# Reshaping a minibinder for a Streptomyces crystallin domain protein

The starting design was a 64-residue minibinder with three helices, two of which lay against strands, loops and a short helical stretch of its target, a Streptomyces killer toxin-like beta/gamma crystallin domain-containing protein. All structures and binding effects here were computed, not measured.

Target sequence: MNGSIARRALRFAGVTGVALAATVATALPAHAINRVDCGERSDFLYFEVDGVNPCFANAGTIDVAIYGVGWMNTGNNEVSFTYRTVLGGPQWDWGRLPKWYAFDLGLASGSPSGKVHKIERITIY

Starting design: QTKKELREKFKKAFQDFFDFAVKLGKVSDEAQELQKLLIEAYSKGDSELLEEFLKAFEEYKKKQ

The two are predicted to dock like this:
Amino acid sequence: MNGSIARRALRFAGVTGVALAATVATALPAHAINRVDCGERSDFLYFEVDGVNPCFANAGTIDVAIYGVGWMNTGNNEVSFTYRTVLGGPQWDWGRLPKWYAFDLGLASGSPSGKVHKIERITIY
Amino acid sequence: QTKKELREKFKKAFQDFFDFAVKLGKVSDEAQELQKLLIEAYSKGDSELLEEFLKAFEEYKKKQ
Repeated sequence: MNGSIARRALRFAGVTGVALAATVATALPAHAINRVDCGERSDFLYFEVDGVNPCFANAGTIDVAIYGVGWMNTGNNEVSFTYRTVLGGPQWDWGRLPKWYAFDLGLASGSPSGKVHKIERITIY
Repeated sequence: QTKKELREKFKKAFQDFFDFAVKLGKVSDEAQELQKLLIEAYSKGDSELLEEFLKAFEEYKKKQ
């Protein structure tokens, strides 16, 4: 009845846009704030999302687009960020948060989804 | 179940506050200060500070 199961996976091999992001790494500042792999570390700025949770390290300011944020932890960082609680809502400025601040940002967004719609700019001090 | 009840009070306070702000369509310096107060109250689990927020929020709404 369904004799083409294995064939469909192979036909989507054309999605090859992956892995080219590394070509930009040579332009990144050595000490600028950047997204990092959370790994098993707890000292990074951390946002809980539905997919792969982003972490951030190093002082600086970065423009981002992080959607659907629940929990957050500043880790070993003093942090501020801007965000919108809902699509089409106004931008809020949240700062200046101390180190080791764990918070249910999703609850604090007041949004119907229980999640912050979008984080738009992060500063680590 | 005092912790659970307090958490529900904070959830409602956040919902009411941000819902009002969305309807108003702007974020003033006073609104930012109210947000800080509510977040501080929630972070500390401080019901007295929550009541202070609720009073300030009512006054803020009257000014609008």

The binder's F17, F18, A21, V27, A31, Q32 and Q35 gathered around the target's W92. Further along helix 2, I39 and Y42 covered a patch formed by target W94, F103 and L107. Binder R7 made a salt bridge with target D104, while Q35 and S43 hydrogen-bonded to target Y83 and Y101, respectively.

Each mutant was built from, and compared with, the working design, meaning the best binder up to that point.

## Mutant 1: Positions 18 and 42

Our calculations indicated that F to Y at position 18, together with Y to V at position 42, was roughly neutral toward complex formation. Y18 stayed against target T85 and W92 and added a hydrogen bond to Y83, while the smaller V42 kept target F103 but lost L107. A gain may have offset a loss. Neither swap was kept.

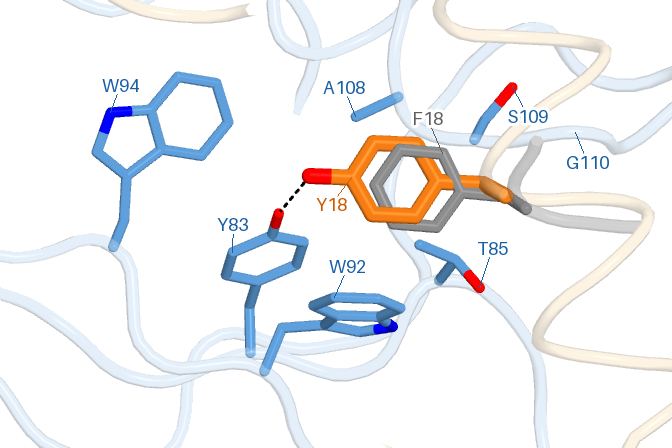
F to Y at position 18, with the old side chain gray, the new one orange, and target residues including Y83, T85 and W92 blue. Throughout, dashed lines are the polar contacts of just the one model drawn; the text follows the consensus of the predictions, so the two can differ.

## Mutant 2: Position 27

Next to the working design, the mutant with V to P at position 27 was predicted to bind far worse. In the loop between helices 1 and 2, valine had rested on target P90 and W92. The mutant could not be placed reliably, perhaps because proline restricted the loop's shape.

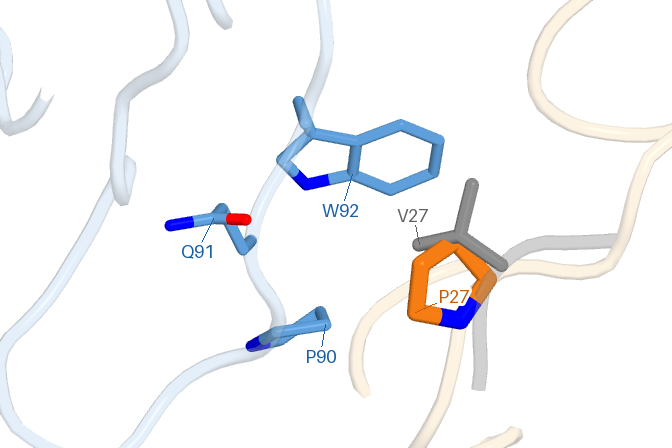
V to P at position 27, beside target P90, Q91 and W92.

## Mutant 3: Position 42

For Y to W at position 42, essentially no effect on affinity was expected. Tryptophan covered target F103 and L107, as tyrosine had. Binder F14 gained F103, but helix 1 lost contacts with target A108, S109 and G110. The larger ring seemed to offer no net advantage and was not kept.

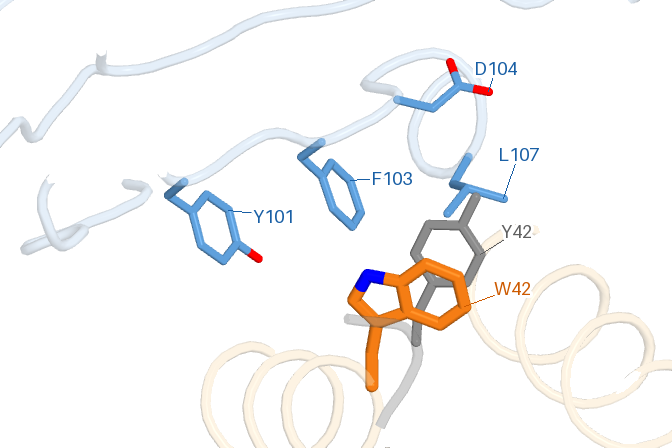
Y to W at position 42, near target F103 and L107.

## Mutant 4: Position 27

With V to F at position 27 in the sequence, predicted affinity was far lower. No dependable arrangement of the complex emerged, so the new contacts were unknown. The space valine had occupied beside target P90 and W92 may have been too tight for a ring.

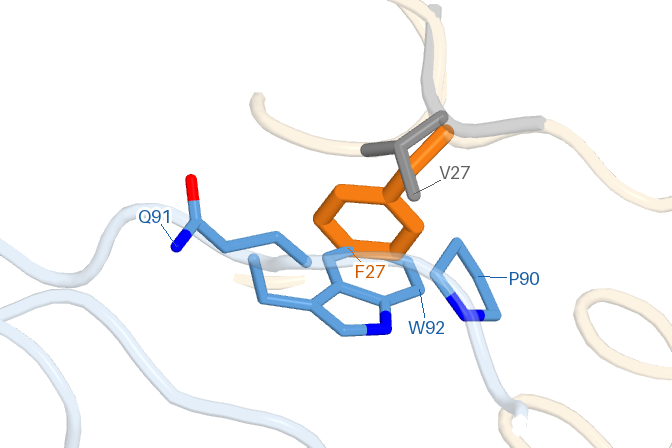
V to F at position 27, laid onto the earlier design's pose beside target P90, Q91 and W92.

## Mutant 5: Position 22

Relative to the working design, V to D at position 22 made the modelled interaction much stronger. Valine, late in helix 1, had touched only target V86. Aspartate kept that contact, reached P90 and hydrogen-bonded to T85 and W92. A threonine hydroxyl and a tryptophan ring NH can both donate hydrogen bonds, which probably explains the value of an acceptor here. This became the working design.

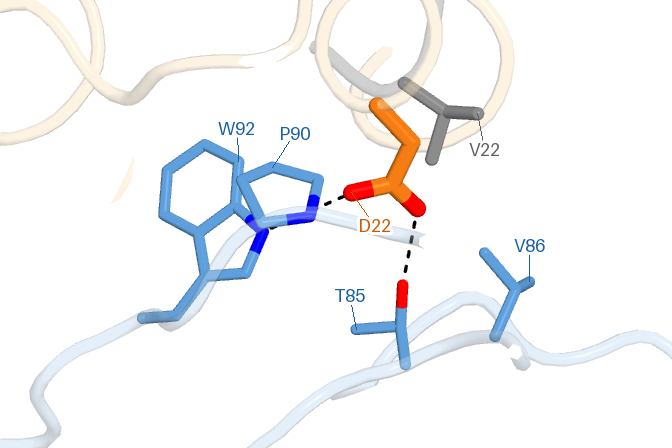
V to D at position 22, among target T85, V86, P90 and W92.

## Mutant 6: Positions 18 and 42

The calculations indicated that F to L at position 18, combined with Y to I at position 42, strongly disfavored complex formation. The swaps removed one ring from target T85, W92 and S109 and another from F103 and L107. The mutant had no trustworthy placement, and the damage could not be assigned to either swap alone.

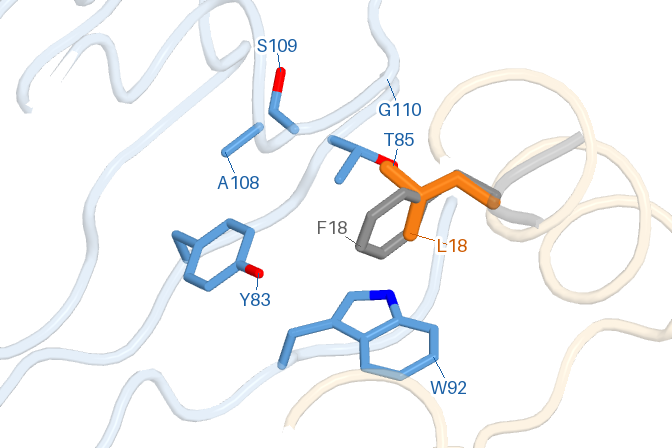
F to L at position 18, laid onto the earlier design's pose near target T85, W92 and S109.

## Mutant 7: Position 18

With F to I at position 18, the binder was predicted to hold the target far less well than the working design did. Isoleucine still met target T85, W92 and S109 and added G110, but binder D22 lost target V86 and binder A31 lost W92. A flat ring may seat this region better than a branched aliphatic side chain.

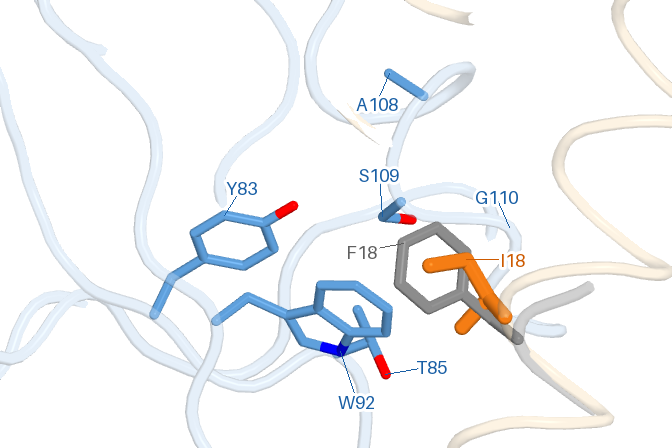
F to I at position 18, with target T85, W92, S109 and G110.

## Mutant 8: Position 17

The expected effect of F to I at position 17 on affinity was highly detrimental. Both side chains touched target W92, but among several shifts elsewhere, binder D22 lost its hydrogen bond to W92 and its contact with P90. The phenylalanine may have helped hold helix 1 where D22 could reach these partners.

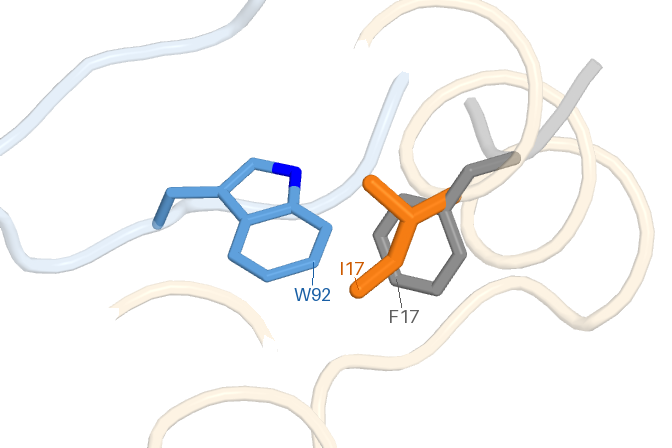
F to I at position 17, next to target W92.

## Mutant 9: Position 31

Once A to Y at position 31 was introduced, computed affinity fell sharply. The alanine, in helix 2, had sat directly against target W92, and the mutant yielded no reliable binding arrangement. Tyrosine was probably too bulky for a space that had held a methyl group.

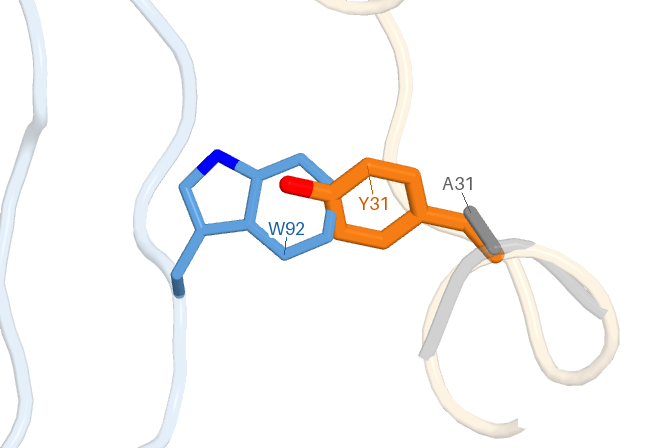
A to Y at position 31, laid onto the earlier design's pose beside target W92.

## Mutant 10: Positions 42 and 56

Together, Y to F at position 42 and A to L at position 56 made the predicted interaction stronger than the working design's. F42 covered target F103 and L107 just as tyrosine had, while position 56, in helix 3, made no lasting target contact before or after.

The contacts did not explain the gain. Shedding a hydroxyl beside a nonpolar patch could have helped, as could better packing within the binder. Both swaps were carried forward.

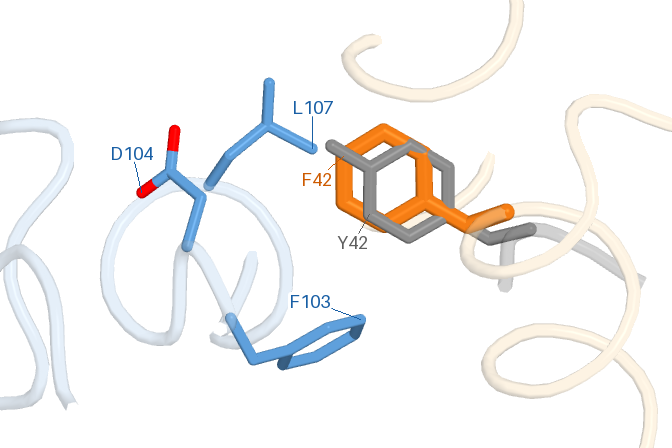
Y to F at position 42, near target F103 and L107.

## Mutant 11: Position 39

Our calculations indicated that I to F at position 39 favored complex formation. From helix 2, isoleucine had touched target W94 and F103, and phenylalanine extended that reach to Y83 and A108. Binder Q32, K36 and F42 also gained contacts with target D93, W94 and D104, respectively, though binder R7 lost L107. The broader ring apparently filled this aromatic patch more fully, and it joined the working design.

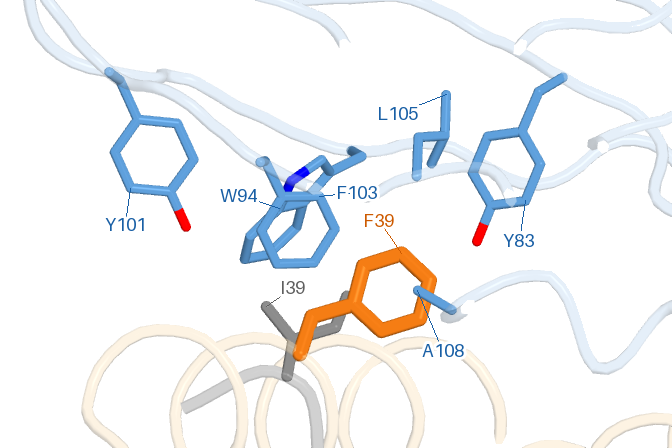
I to F at position 39, among target Y83, W94, F103 and A108.

## Mutant 12: Position 43

Next to the working design, the mutant with S to N at position 43 was predicted to bind much worse. Serine had hydrogen-bonded to target Y101 and nestled against both Y101 and F103. Asparagine kept only the Y101 contact, without the bond, and binder R7 lost its salt bridge to D104. The longer side chain may have nudged the binder out of alignment.

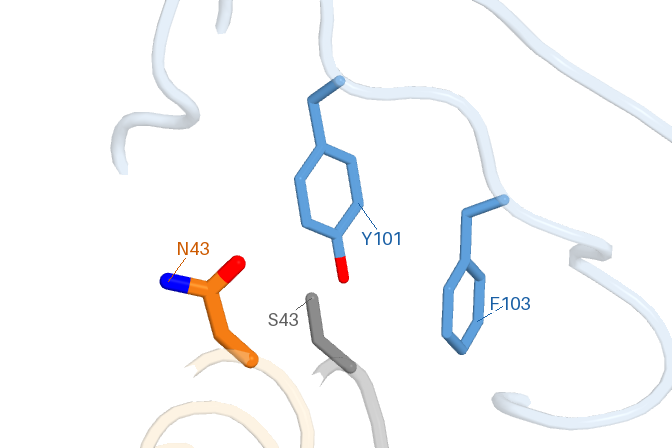
S to N at position 43, beside target Y101 and F103.

## Mutant 13: Position 39

F to N at position 39 had a detrimental effect on computed affinity. Asparagine still met target W94 and F103 but fell short of Y83 and A108, and binder Q32 and K36 lost their packing against target D93 and W94. A small polar amide seemed a poor match for this broad, mostly nonpolar surface.

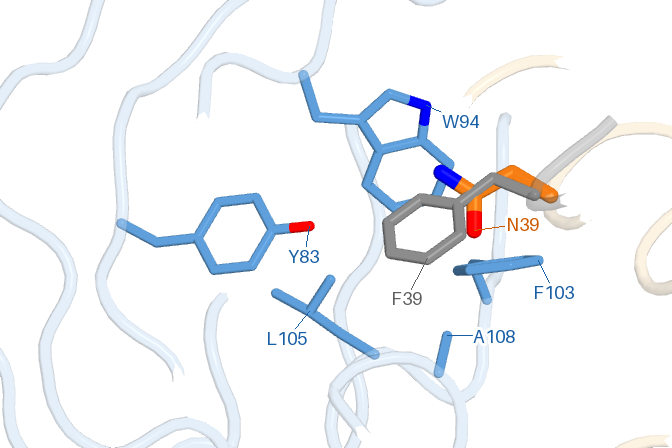
F to N at position 39, with target Y83, W94, F103 and A108.

## Mutant 14: Positions 11 and 35

With K to R at position 11 and Q to M at position 35 in place, predicted affinity was lower. Position 11 only grazed the target either way. M35 lay against target W92 and W94 but gave up glutamine's hydrogen bonds to Y83 and the D93 backbone. Binder R7's salt bridge also disappeared. Those polar losses were a plausible cause, although neither swap was tested alone.

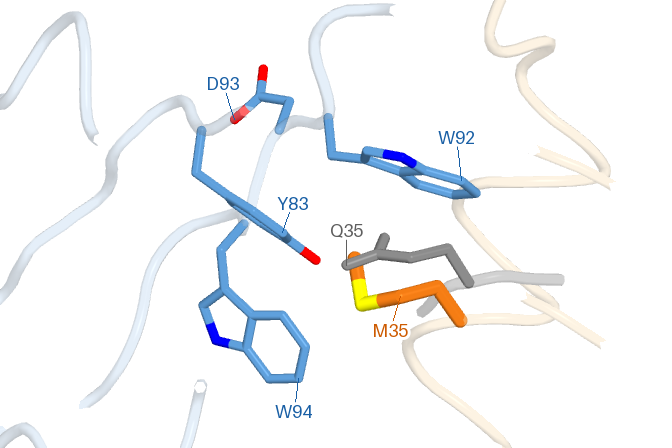
Q to M at position 35, near target Y83, W92, D93 and W94.

## Mutant 15: Position 22

D to N at position 22 left the modelled interaction about as strong as the working design's. Asparagine lost target V86 but preserved the P90 contact and the hydrogen bonds to T85 and W92. This suggested that hydrogen bonding mattered more here than negative charge. The working design retained aspartate.

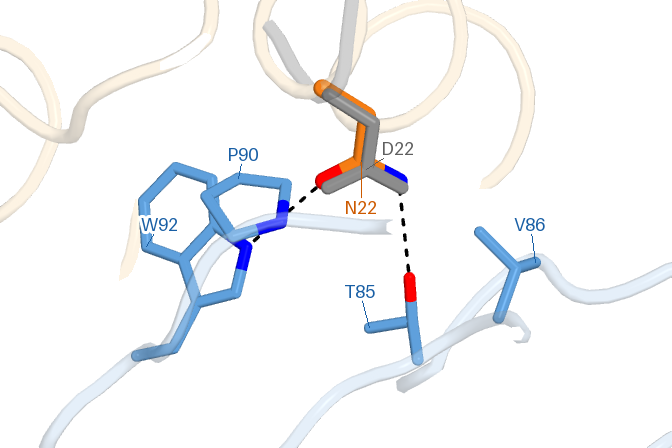
D to N at position 22, among target T85, V86, P90 and W92.

## Mutant 16: Position 39

By our calculations, F to Y at position 39 was about neutral toward complex formation. The ring stayed on target W94, F103 and A108, and its hydroxyl bonded to Y83 and the A108 backbone. Meanwhile, binder D22 and S43 lost target V86 and F103, respectively. Those losses, or the cost of stripping water from the hydroxyl, may have cancelled the new bonds. Phenylalanine stayed.

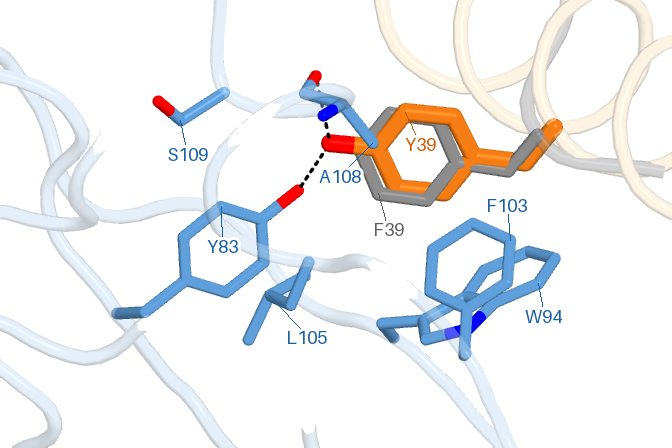
F to Y at position 39, beside target Y83, W94, F103 and A108.

## Mutant 17: Position 7

The predicted effect of R to H at position 7 on affinity was detrimental. Arginine's salt bridge to target D104 gave way to a glancing contact with L107, and binder F14 and F42 lost target L107 and D104, respectively. Shorter and mostly uncharged at neutral pH, histidine was probably a poor partner for the aspartate.

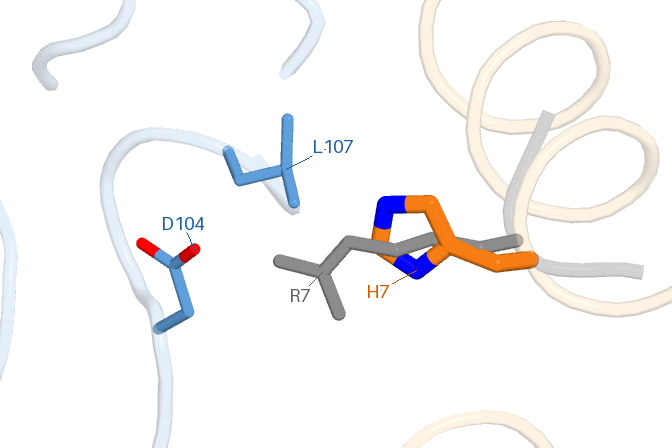
R to H at position 7, near target D104 and L107.

## Mutant 18: Position 21

Once A to I at position 21 was in the sequence, expected affinity was essentially unchanged. Both residues touched target W92, but the neighboring binder residue D22 lost its hydrogen bond to T85 and its contacts with V86 and P90. The contacts did not reveal why these losses cost so little. Alanine was retained.

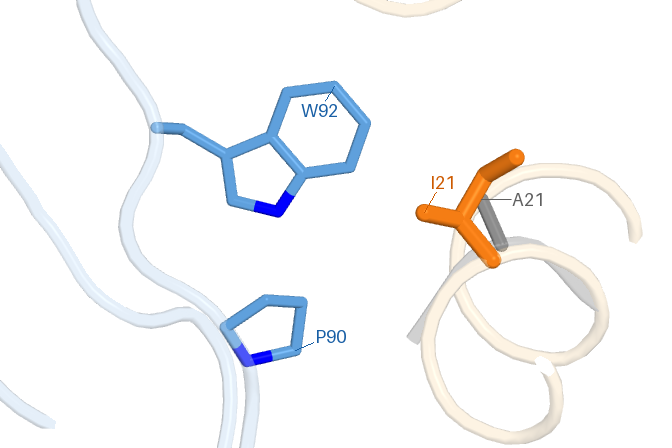
A to I at position 21, beside target P90 and W92.

## The final design

The best design overall was mutant 11, predicted to bind far better than the start, with a confidently modelled interface. It carried V to D at position 22, I to F at position 39, Y to F at position 42 and A to L at position 56.

Final sequence: QTKKELREKFKKAFQDFFDFADKLGKVSDEAQELQKLLFEAFSKGDSELLEEFLKLFEEYKKKQ

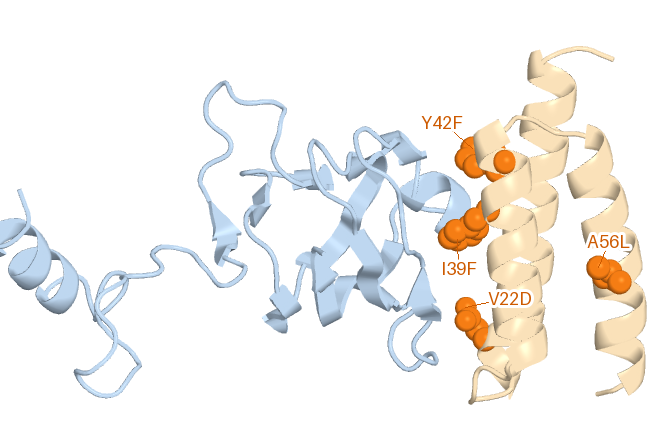
The whole final complex, with the target pale blue, the binder pale orange and the side chains that differ from the start as orange spheres.

## What this target wants from a binder

The predictions favored a close fit around target W92, built from aromatic rings at binder positions 17 and 18, valine at loop position 27 and a small residue at 31. Position 21 accepted alanine or isoleucine. At 22, they favored a hydrogen-bond acceptor for target T85 and W92, with aspartate and asparagine serving about equally.

Across target Y83, W94, F103 and A108, they favored phenylalanine or tyrosine at binder position 39. Position 42, facing target F103 and L107, accepted several rings, and the gain with phenylalanine came only alongside leucine at 56. The favored polar links were binder R7 to target D104, binder Q35 to target Y83 and the D93 backbone, and binder S43 to target Y101.

The predictions argued against isoleucine at 17 or 18, proline or phenylalanine at 27, tyrosine at 31, asparagine at 39 or 43, and histidine at 7. Leucine at 18, isoleucine at 42 and methionine at 35 also looked risky, though each appeared only in a double swap.